The starting design is a 70-residue, three-helix minibinder set against a mostly helical surface of RNA polymerase subunit sigma-70 from a Chitinophagaceae bacterium. Every structure and outcome here is computed, with no binding measured.

Target: MPTTQEQHFIQQLQTHQAIVHKVCNMYVHHVTEREDLFQEISGQAWKAFASFRGDAKFSTWLYRVAINTAVAHYRKQKRTITTITADSFPTIAQSDDTLEKQQAIAMYKAIAALPPVDKALVMLYLDDFSYADIGETLGITANNVAVKMNRLKQKLKVDSEKILETL

Starting design: DEDEDEKDMLLSALLILLILMYDDEDSEESEEEREERREEIREKADIIARRSSDADIQSLVSLIRRRLSQ

Folding the sequences together gives this model.
């Protein structure tokens, strides 16, 4: 029998579940593992919901829970040494995909090579989060976000110029 | 393996082009300078698109082109 708090959490999770899907797509490529990670994030968010005071937006808090859970899942996956390649994504070439979905998947694949914290930084940035909101989500200051973003942009720019020169 | 490494590098290059499009915090750019920067991004994306037939690369180039027309 769900409590009032459980009903509220379920409604909030349903409203914001796109956040959880984005994180799952960033960190896990195989469909079955993605579903497992989604359920794990949902469970961790429920456990943490009792201490959520509403000081931050639910979406920002959910992103933090999702990212922390996904990083822990990545460590477990590394232990099993099961390599999930981008080949699991070719099933997405099925005809039900919209152009926007195809573009989003390509963007997730581009982000997939980044270290876990940098993945989160870029994902939030491209999702139009302010540096203040990114900092709240990641537990660092907005200034720290700005420094990290500038450093990452510089590194990626150098790397991309090397690629373009070899083409 | 080797083809996947090249694909990852090309996707990375497209990712930085996408990030640079959203770098509107330089308030001292003229409209002409901003358009030049955006055209350079389009040209680099087009170079990558001509070098690869990969569906993911083409999709990300399409995303960049769509965002540049907004």
């Amino acid at each position: 029998m769900p409590t009032t708090q459980e009903q509220h959490f379920i409604q909030q999770l349903q409203t914001h579940q796109a956040i959880v899907h984005k994180v799952c797509n960033m960190y896990v490529h195989h469909v079955t593992e993605r579903e497992d990670l989604f359920q794990e994030i949902s469970g961790q968010a429920w456990k943490a919901f009792a201490s959520f005071r509403g000081d931050a937006k639910f979406s920002t808090w959910l992103y933090r829970v999702a990212i922390n859970t996904a990083v822990a899942h990545y460590r477990k996956q590394k232990r099993t040494i099961t390599t999930i390649t981008a080949d699991s994504f070719p099933t997405i070439a099925q005809s039900d995909d919209t152009l926007e979905k195809q573009q989003a998947i390509a963007m997730y694949k581009a982000i997939a090579a980044l270290p876990p914290v940098d993945k989160a930084l870029v994902m939030l940035y491209l999702d139009d989060f302010s540096y203040a909101d990114i900092g709240e989500t990641l537990g660092i200051t907005a200034n720290n976000v700005a420094v990290k973003m500038n450093r990452l942009k510089q590194k990626l720019k150098v790397d991309s110029e090397k690629i373009l020169e070899t083409l | 393996d080797e083809d996947e490494d090249e694909k990852d590098m090309l996707l990375s290059a497209l990712l930085i082009l996408l990030i640079l499009m959203y770098d509107d915090e330089d308030s001292e750019e003229s409209e002409e300078e901003r358009e030049e920067r955006r055209e350079e991004i389009r040209e680099k994306a087009d170079i990558i698109a001509r070098r690869s037939s990969d569906a993911d690369i083409q999709s990300l180039v399409s995303l960049i082109r769509r965002r540049l027309s907004q």

The binder's first helix lays Leu15, Ile16, Leu18 and Ile19 against a largely nonpolar stretch of the target, and the following loop reaches target Tyr125. The second helix meets target Leu164 and Leu167, while the third lies along target Gln103, Met107 and Lys109. Each candidate alters the binder and is compared with the current lead, initially this design.

Binder Arg51 rests against target Leu167 and hydrogen-bonds to its backbone. Would the R51N candidate bind more weakly than the current lead, or more strongly? More weakly, the prediction says. No reliable binding arrangement emerges, perhaps because asparagine is too short to hold the end of the target chain.

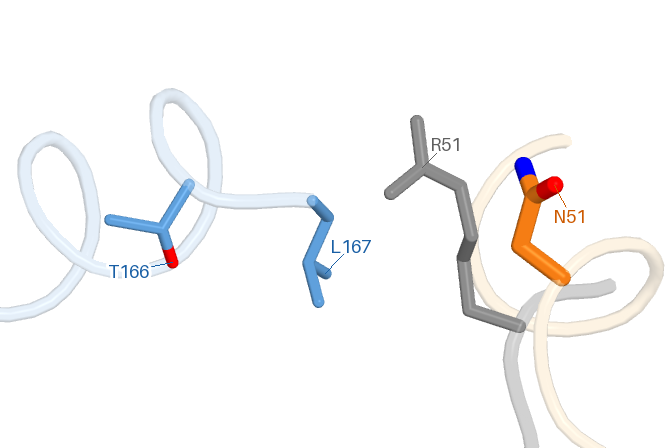
R51N overlaid on the earlier pose near target Thr166 and Leu167, with the old side chain gray, the new one orange and target residues blue. Only one of the repeated predictions is pictured each time, with dashes for its possible hydrogen bonds; the text follows the consensus of the predictions, so the two can differ.

In the third helix, Leu63 leans on target Gln103. What would you expect from L63A? Expect weaker binding. The model cannot place this candidate with any certainty, and a lone methyl group probably leaves a gap where leucine supported the helix.

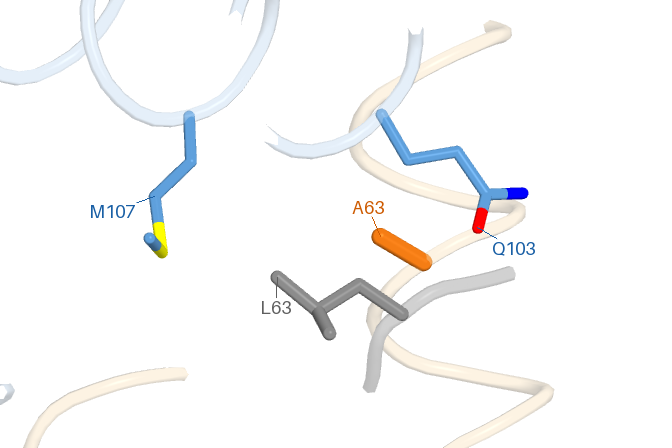
L63A with target Gln103 and Met107.

Ala13, in the first helix, sits against target Ser160. Is binding preserved, improved or reduced following A13K? Reduced, in the prediction. The complex loses its well-defined arrangement, suggesting too little room here for a long, charged side chain.

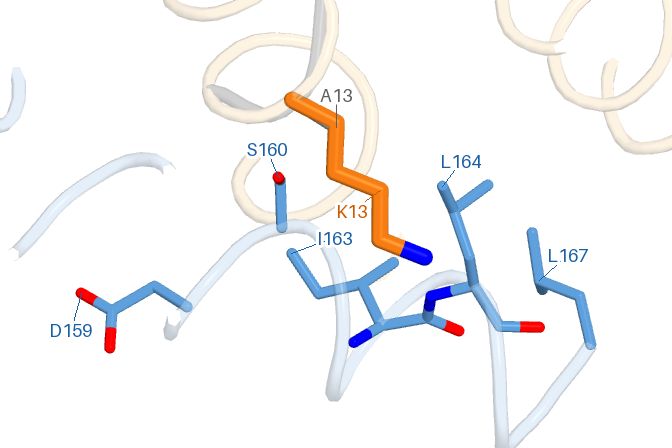
A13K overlaid on the earlier pose near target Ser160, Ile163 and Leu164.

Tyr22, in the binder's loop, contacts target Tyr125 and Leu126, with a backbone hydrogen bond to the former. After Y22K, how well does the binder bind? Far better, by prediction, and this candidate becomes the current lead. Lysine still touches both residues and adds contact and a salt bridge with target Asp128. That charge pairing plausibly outweighs losing the hydrogen bond and binder Leu18's contact with target Leu126.

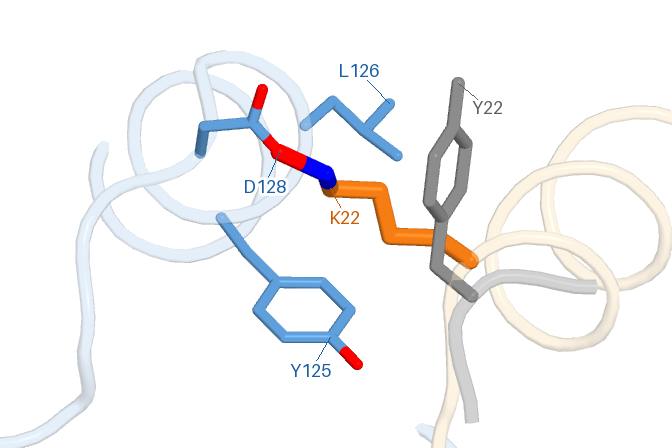
Y22K with target Tyr125, Leu126 and Asp128.

Ser12, in the first helix, only grazes target Leu156. Would S12L weaken binding or strengthen it? The model expects weakening. Leucine merely brushes target Leu114, while binder Ile16 loses contact with target Lys153 and Lys157. The extra bulk may nudge the helix without finding a pocket.

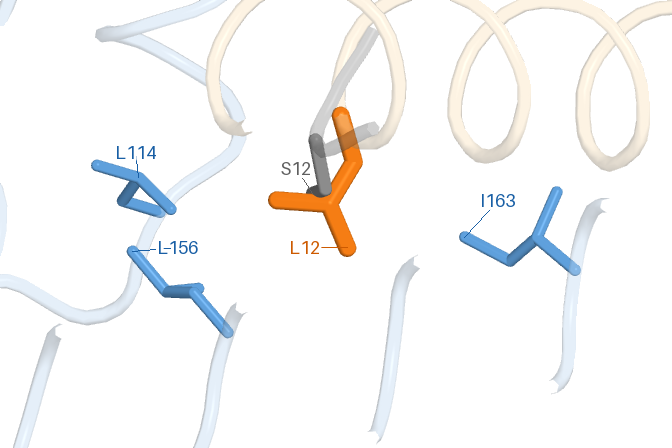
S12L with target Leu114, Leu156 and Ile163.

Arg66, in the third helix, hydrogen-bonds to target Gln103. What should R66K do? Expect roughly unchanged binding, so the current lead stays. Lysine forms a salt bridge with target Glu100 instead, apparently trading one polar contact for another of similar worth.

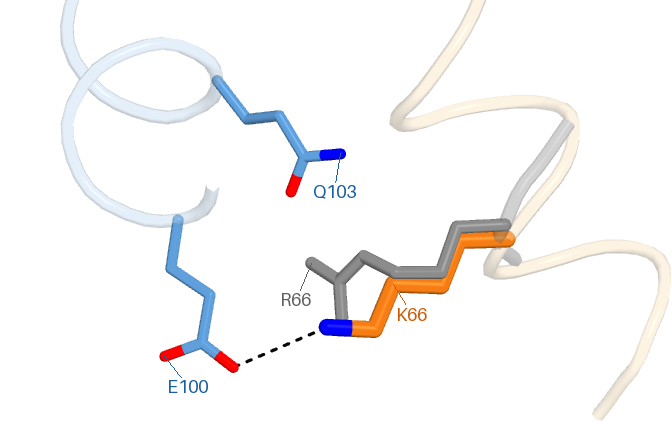
R66K with target Glu100 and Gln103.

Ile19, in the first helix, nestles against target Val122, Tyr125 and Lys153. Does I19E preserve, improve or reduce binding? Predicted binding drops sharply, and the model finds no dependable fit. Despite the nearby target lysine, burying a carboxylate among nonpolar groups is probably too costly.

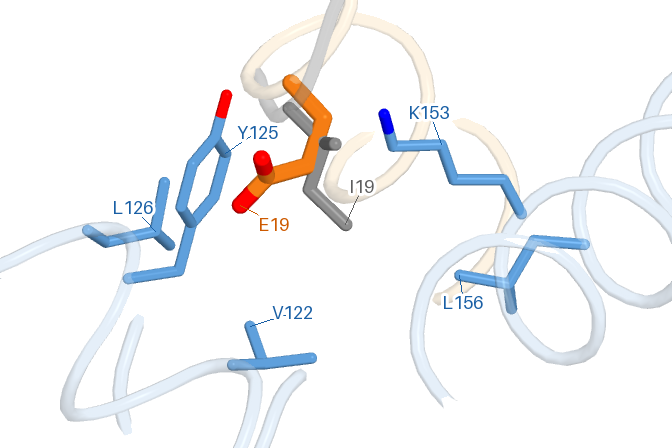
I19E overlaid on the earlier pose near target Val122, Tyr125, Leu126 and Lys153.

Asp24, in the loop, has no lasting target contact, while Leu60, in the third helix, touches target Ala106 and Met107. After D24L and L60Y together, how well does the binder bind? Less well, according to the model. Leu24 finds no steady partner. Tyr60 lies against target Gln103 and Met107 and hydrogen-bonds to the backbone there, while binder Leu15 loses target Val122. An exposed leucine or an awkwardly placed hydroxyl could be responsible, but the pair cannot tell us which.

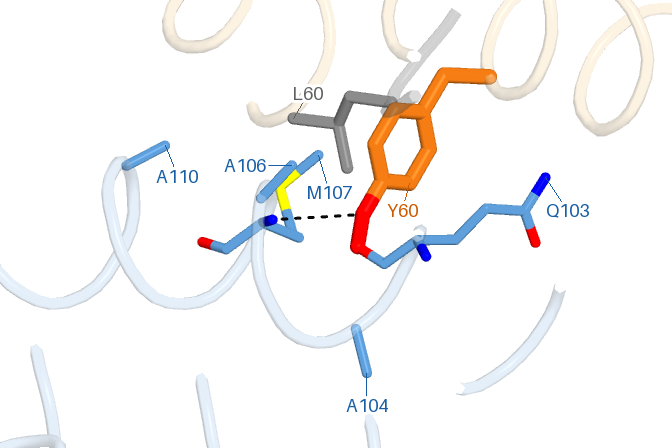
L60Y with target Gln103, Ala106 and Met107.

Lys22 lies against target Tyr125 and Leu126 and pairs with target Asp128. Would the K22E candidate bind more weakly or more strongly? Much more weakly, by prediction. The binder no longer settles into a clear position, as one might expect if glutamate repels the aspartate that lysine attracts.

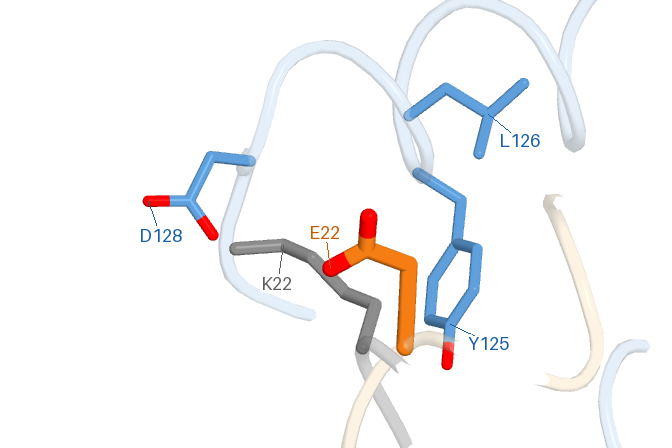
K22E with target Tyr125, Leu126 and Asp128.

Lys44, in the second helix, rests on target Leu164. What would you expect from K44M? Expect much weaker binding, with no trustworthy model of the complex. Methionine should suit a leucine neighbor, so the contact does not explain this. Lysine's charge may matter to the binder's own structure.

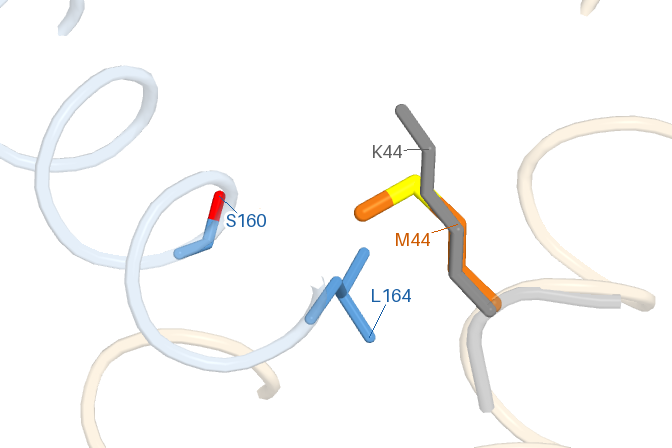
K44M with target Ser160 and Leu164.

Glu4, early in the first helix, makes no consistent contact with the target. Is binding preserved, improved or reduced following E4D? Preserved, the model suggests, and the current lead remains. Aspartate also stays clear of the target and keeps the same charge, which probably explains the tolerance.

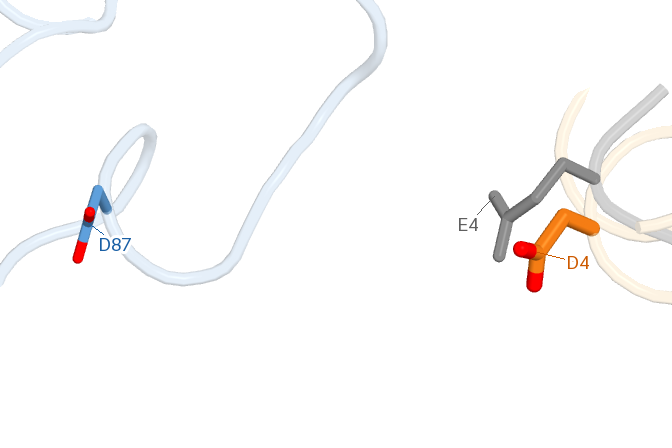
E4D with target Asp87.

Leu60 sits against target Ala106 and Met107. After L60F, how well does the binder bind? Better, in the prediction, so this change joins Y22K in the current lead. Phenylalanine keeps both contacts and reaches target Ala110. Binder Leu18 regains target Leu126 and binder Leu63 meets target Met107, though some contacts elsewhere fade. The larger ring seems to fill this nonpolar patch more fully. The earlier tyrosine brought a hydroxyl and a second change, so its result is not directly comparable.

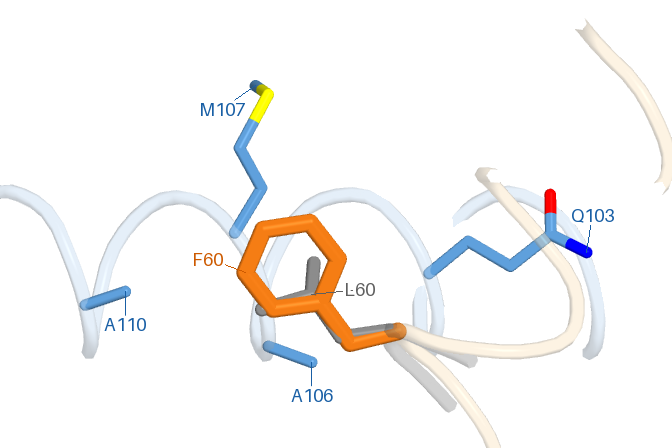
L60F with target Gln103, Ala106, Met107 and Ala110.

Leu15, in the first helix, is tucked against target Ala110, Ile111 and Leu114. Would L15K weaken binding or strengthen it? The model predicts severe weakening and cannot dock the binder convincingly. These nonpolar neighbors offer no partner for a charge, so lysine would probably shed its water without compensation.

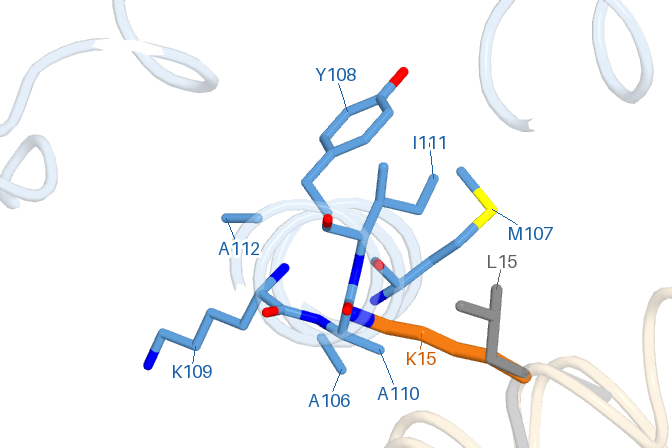
L15K overlaid on the earlier pose near target Met107, Ala110 and Ile111.

Lys44 still lies on target Leu164. What should K44S do? Expect far weaker binding, again without a reliable placement. Serine is probably too short for that contact, but length alone cannot explain methionine's result. Both outcomes would fit a need for lysine's reach and charge together.

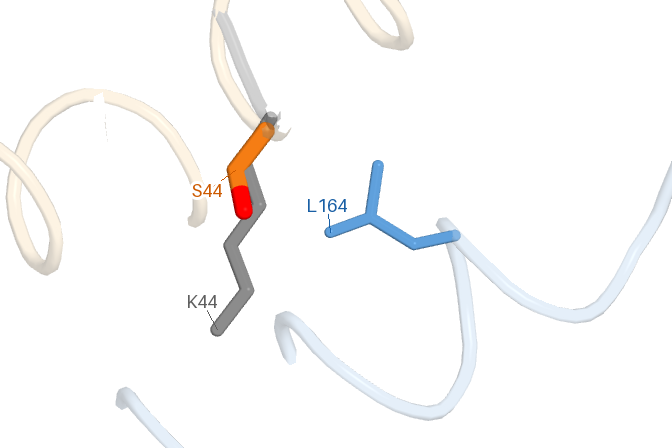
K44S overlaid on the earlier pose near target Leu164.

Lys22 continues to touch target Tyr125 and Leu126 and form its salt bridge with target Asp128. Does K22H preserve, improve or reduce binding? It reduces predicted binding. Histidine touches the same residues and hydrogen-bonds to Asp128 and the backbone of Tyr125, but the salt bridge disappears, as does another between binder Asp23 and target Lys153. Since histidine is mostly neutral, the results for tyrosine, glutamate and histidine all point toward a preference for positive charge here.

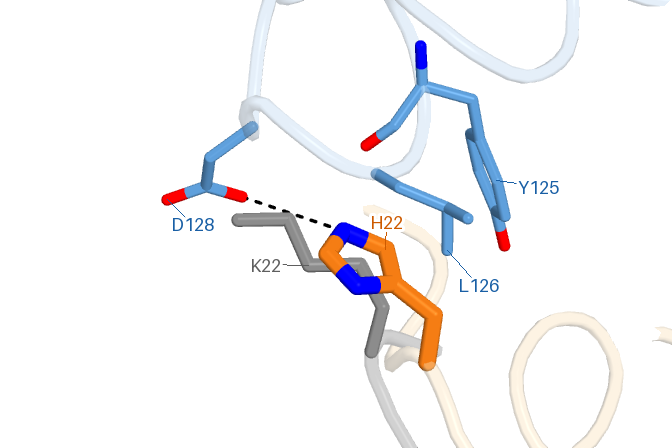
K22H with target Tyr125, Leu126 and Asp128.

Ile16 contacts target Lys153, Leu156 and Lys157, while Ser59, in the third helix, skims target Gln102, Gln103 and Ala106. After I16S and S59A together, how well does the binder bind? Better, by prediction, and both changes enter the current lead. Ser16 keeps only target Leu156, and Ala59 settles against the two glutamines. Binder Leu10, Ala13 and Ile19 gain target Leu167, Ile163 and Leu126, respectively, although binder Asp23 loses its salt bridge. Smaller side chains may let the helices seat better, but neither change can be credited alone.

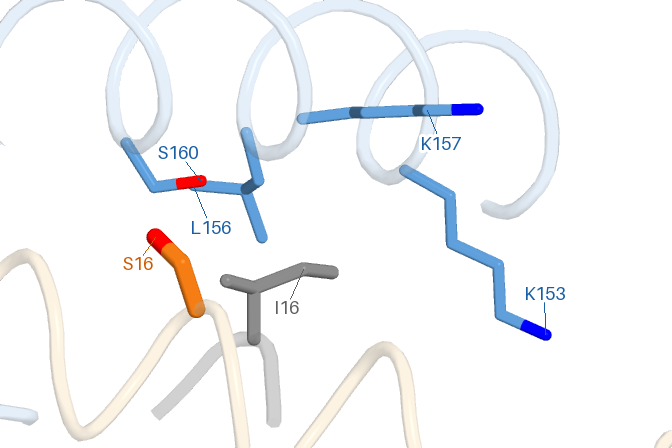
I16S with target Lys153, Leu156, Lys157 and Ser160.

Leu20, in the first helix, lies along target Lys153 and Lys157. Would the L20M candidate bind more weakly or more strongly? More weakly, the model indicates. Methionine holds no steady contact, and binder Ile19 loses target Tyr125. Branched leucine may sit more firmly against the lysines' hydrocarbon stems than flexible methionine does.

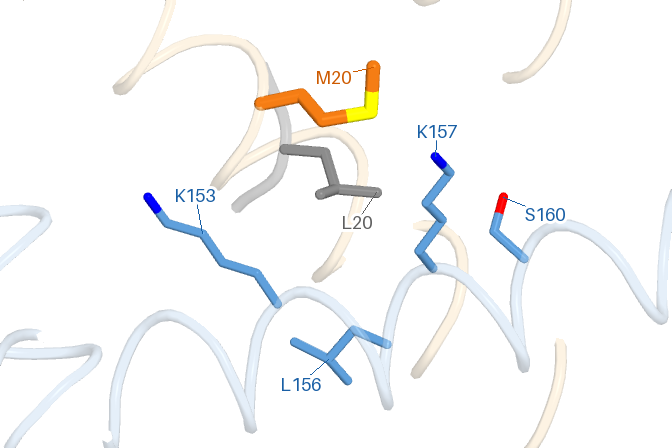
L20M with target Lys153, Leu156 and Lys157.

Glu6, in the first helix, has no regular partner on the target. What would you expect from E6R? Expect about the same binding, leaving the current lead in place. Arginine just brushes target Leu167, and binder Arg51 gains a hydrogen bond to that residue's backbone. The position seems too peripheral for even a charge reversal to matter much.

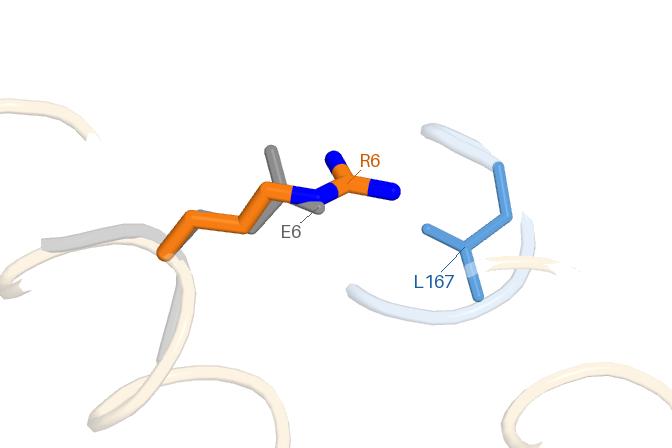
E6R with target Leu167.

Ser12 now makes no steady target contact, and Ser62, in the third helix, hydrogen-bonds to target Gln103. Is binding preserved, improved or reduced following S12L with S62A? Reduced, in the prediction. Leu12 reaches target Leu156, but Ala62 loses the hydrogen bond, and binder Ile19 loses target Tyr125, Leu126 and Leu156. Leucine may again be displacing the first helix, as it seemed to on its own, though the missing hydrogen bond could contribute too.

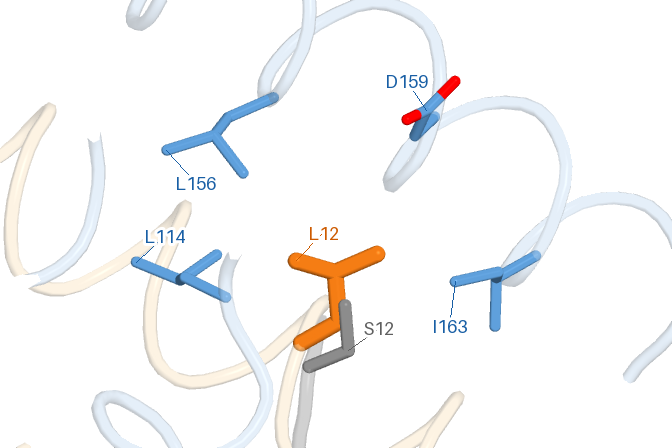
S12L with target Leu114, Leu156 and Ile163.

The best design overall carries I16S, Y22K, S59A and L60F. It is predicted to bind far better than the starting design, and its modelled interface is well defined.

Final design: DEDEDEKDMLLSALLSLLILMKDDEDSEESEEEREERREEIREKADIIARRSSDADIQAFVSLIRRRLSQ

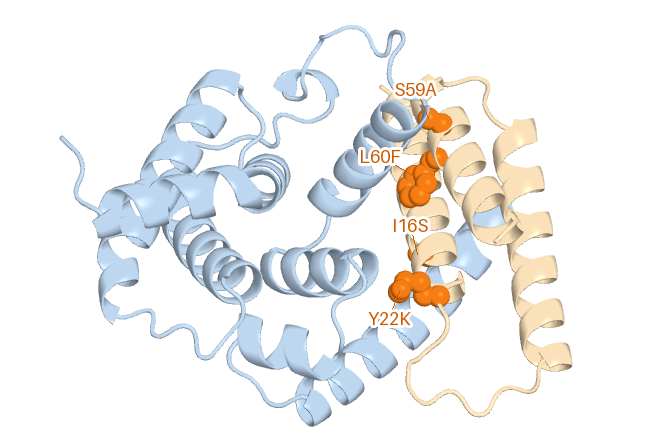
The final complex, with the target pale blue, the binder pale orange and side chains that differ from the start as orange spheres.

Against this target, the predictions favor a nonpolar core: binder Leu15 against target Ala110, Ile111 and Leu114, binder Ile19 against target Val122, Tyr125 and Leu126, and phenylalanine at binder position 60 against target Ala106 and Met107. Leucines at binder positions 20 and 63 support that core. Around it, they favor lysine at binder position 22 facing target Asp128, and long, positive side chains at binder positions 44 and 51 beside target Leu164 and Leu167. Binder positions 12 and 13 appear best kept small, and small residues at 16 and 59 are favored as a pair. Binder positions 4, 6 and 66 tolerate the changes tried.

The predictions argue against burying charge at binder positions 15 or 19, placing an acid opposite target Asp128, crowding the first helix, or shortening the side chains that hold the second and third helices against the target at binder positions 44, 51 and 63.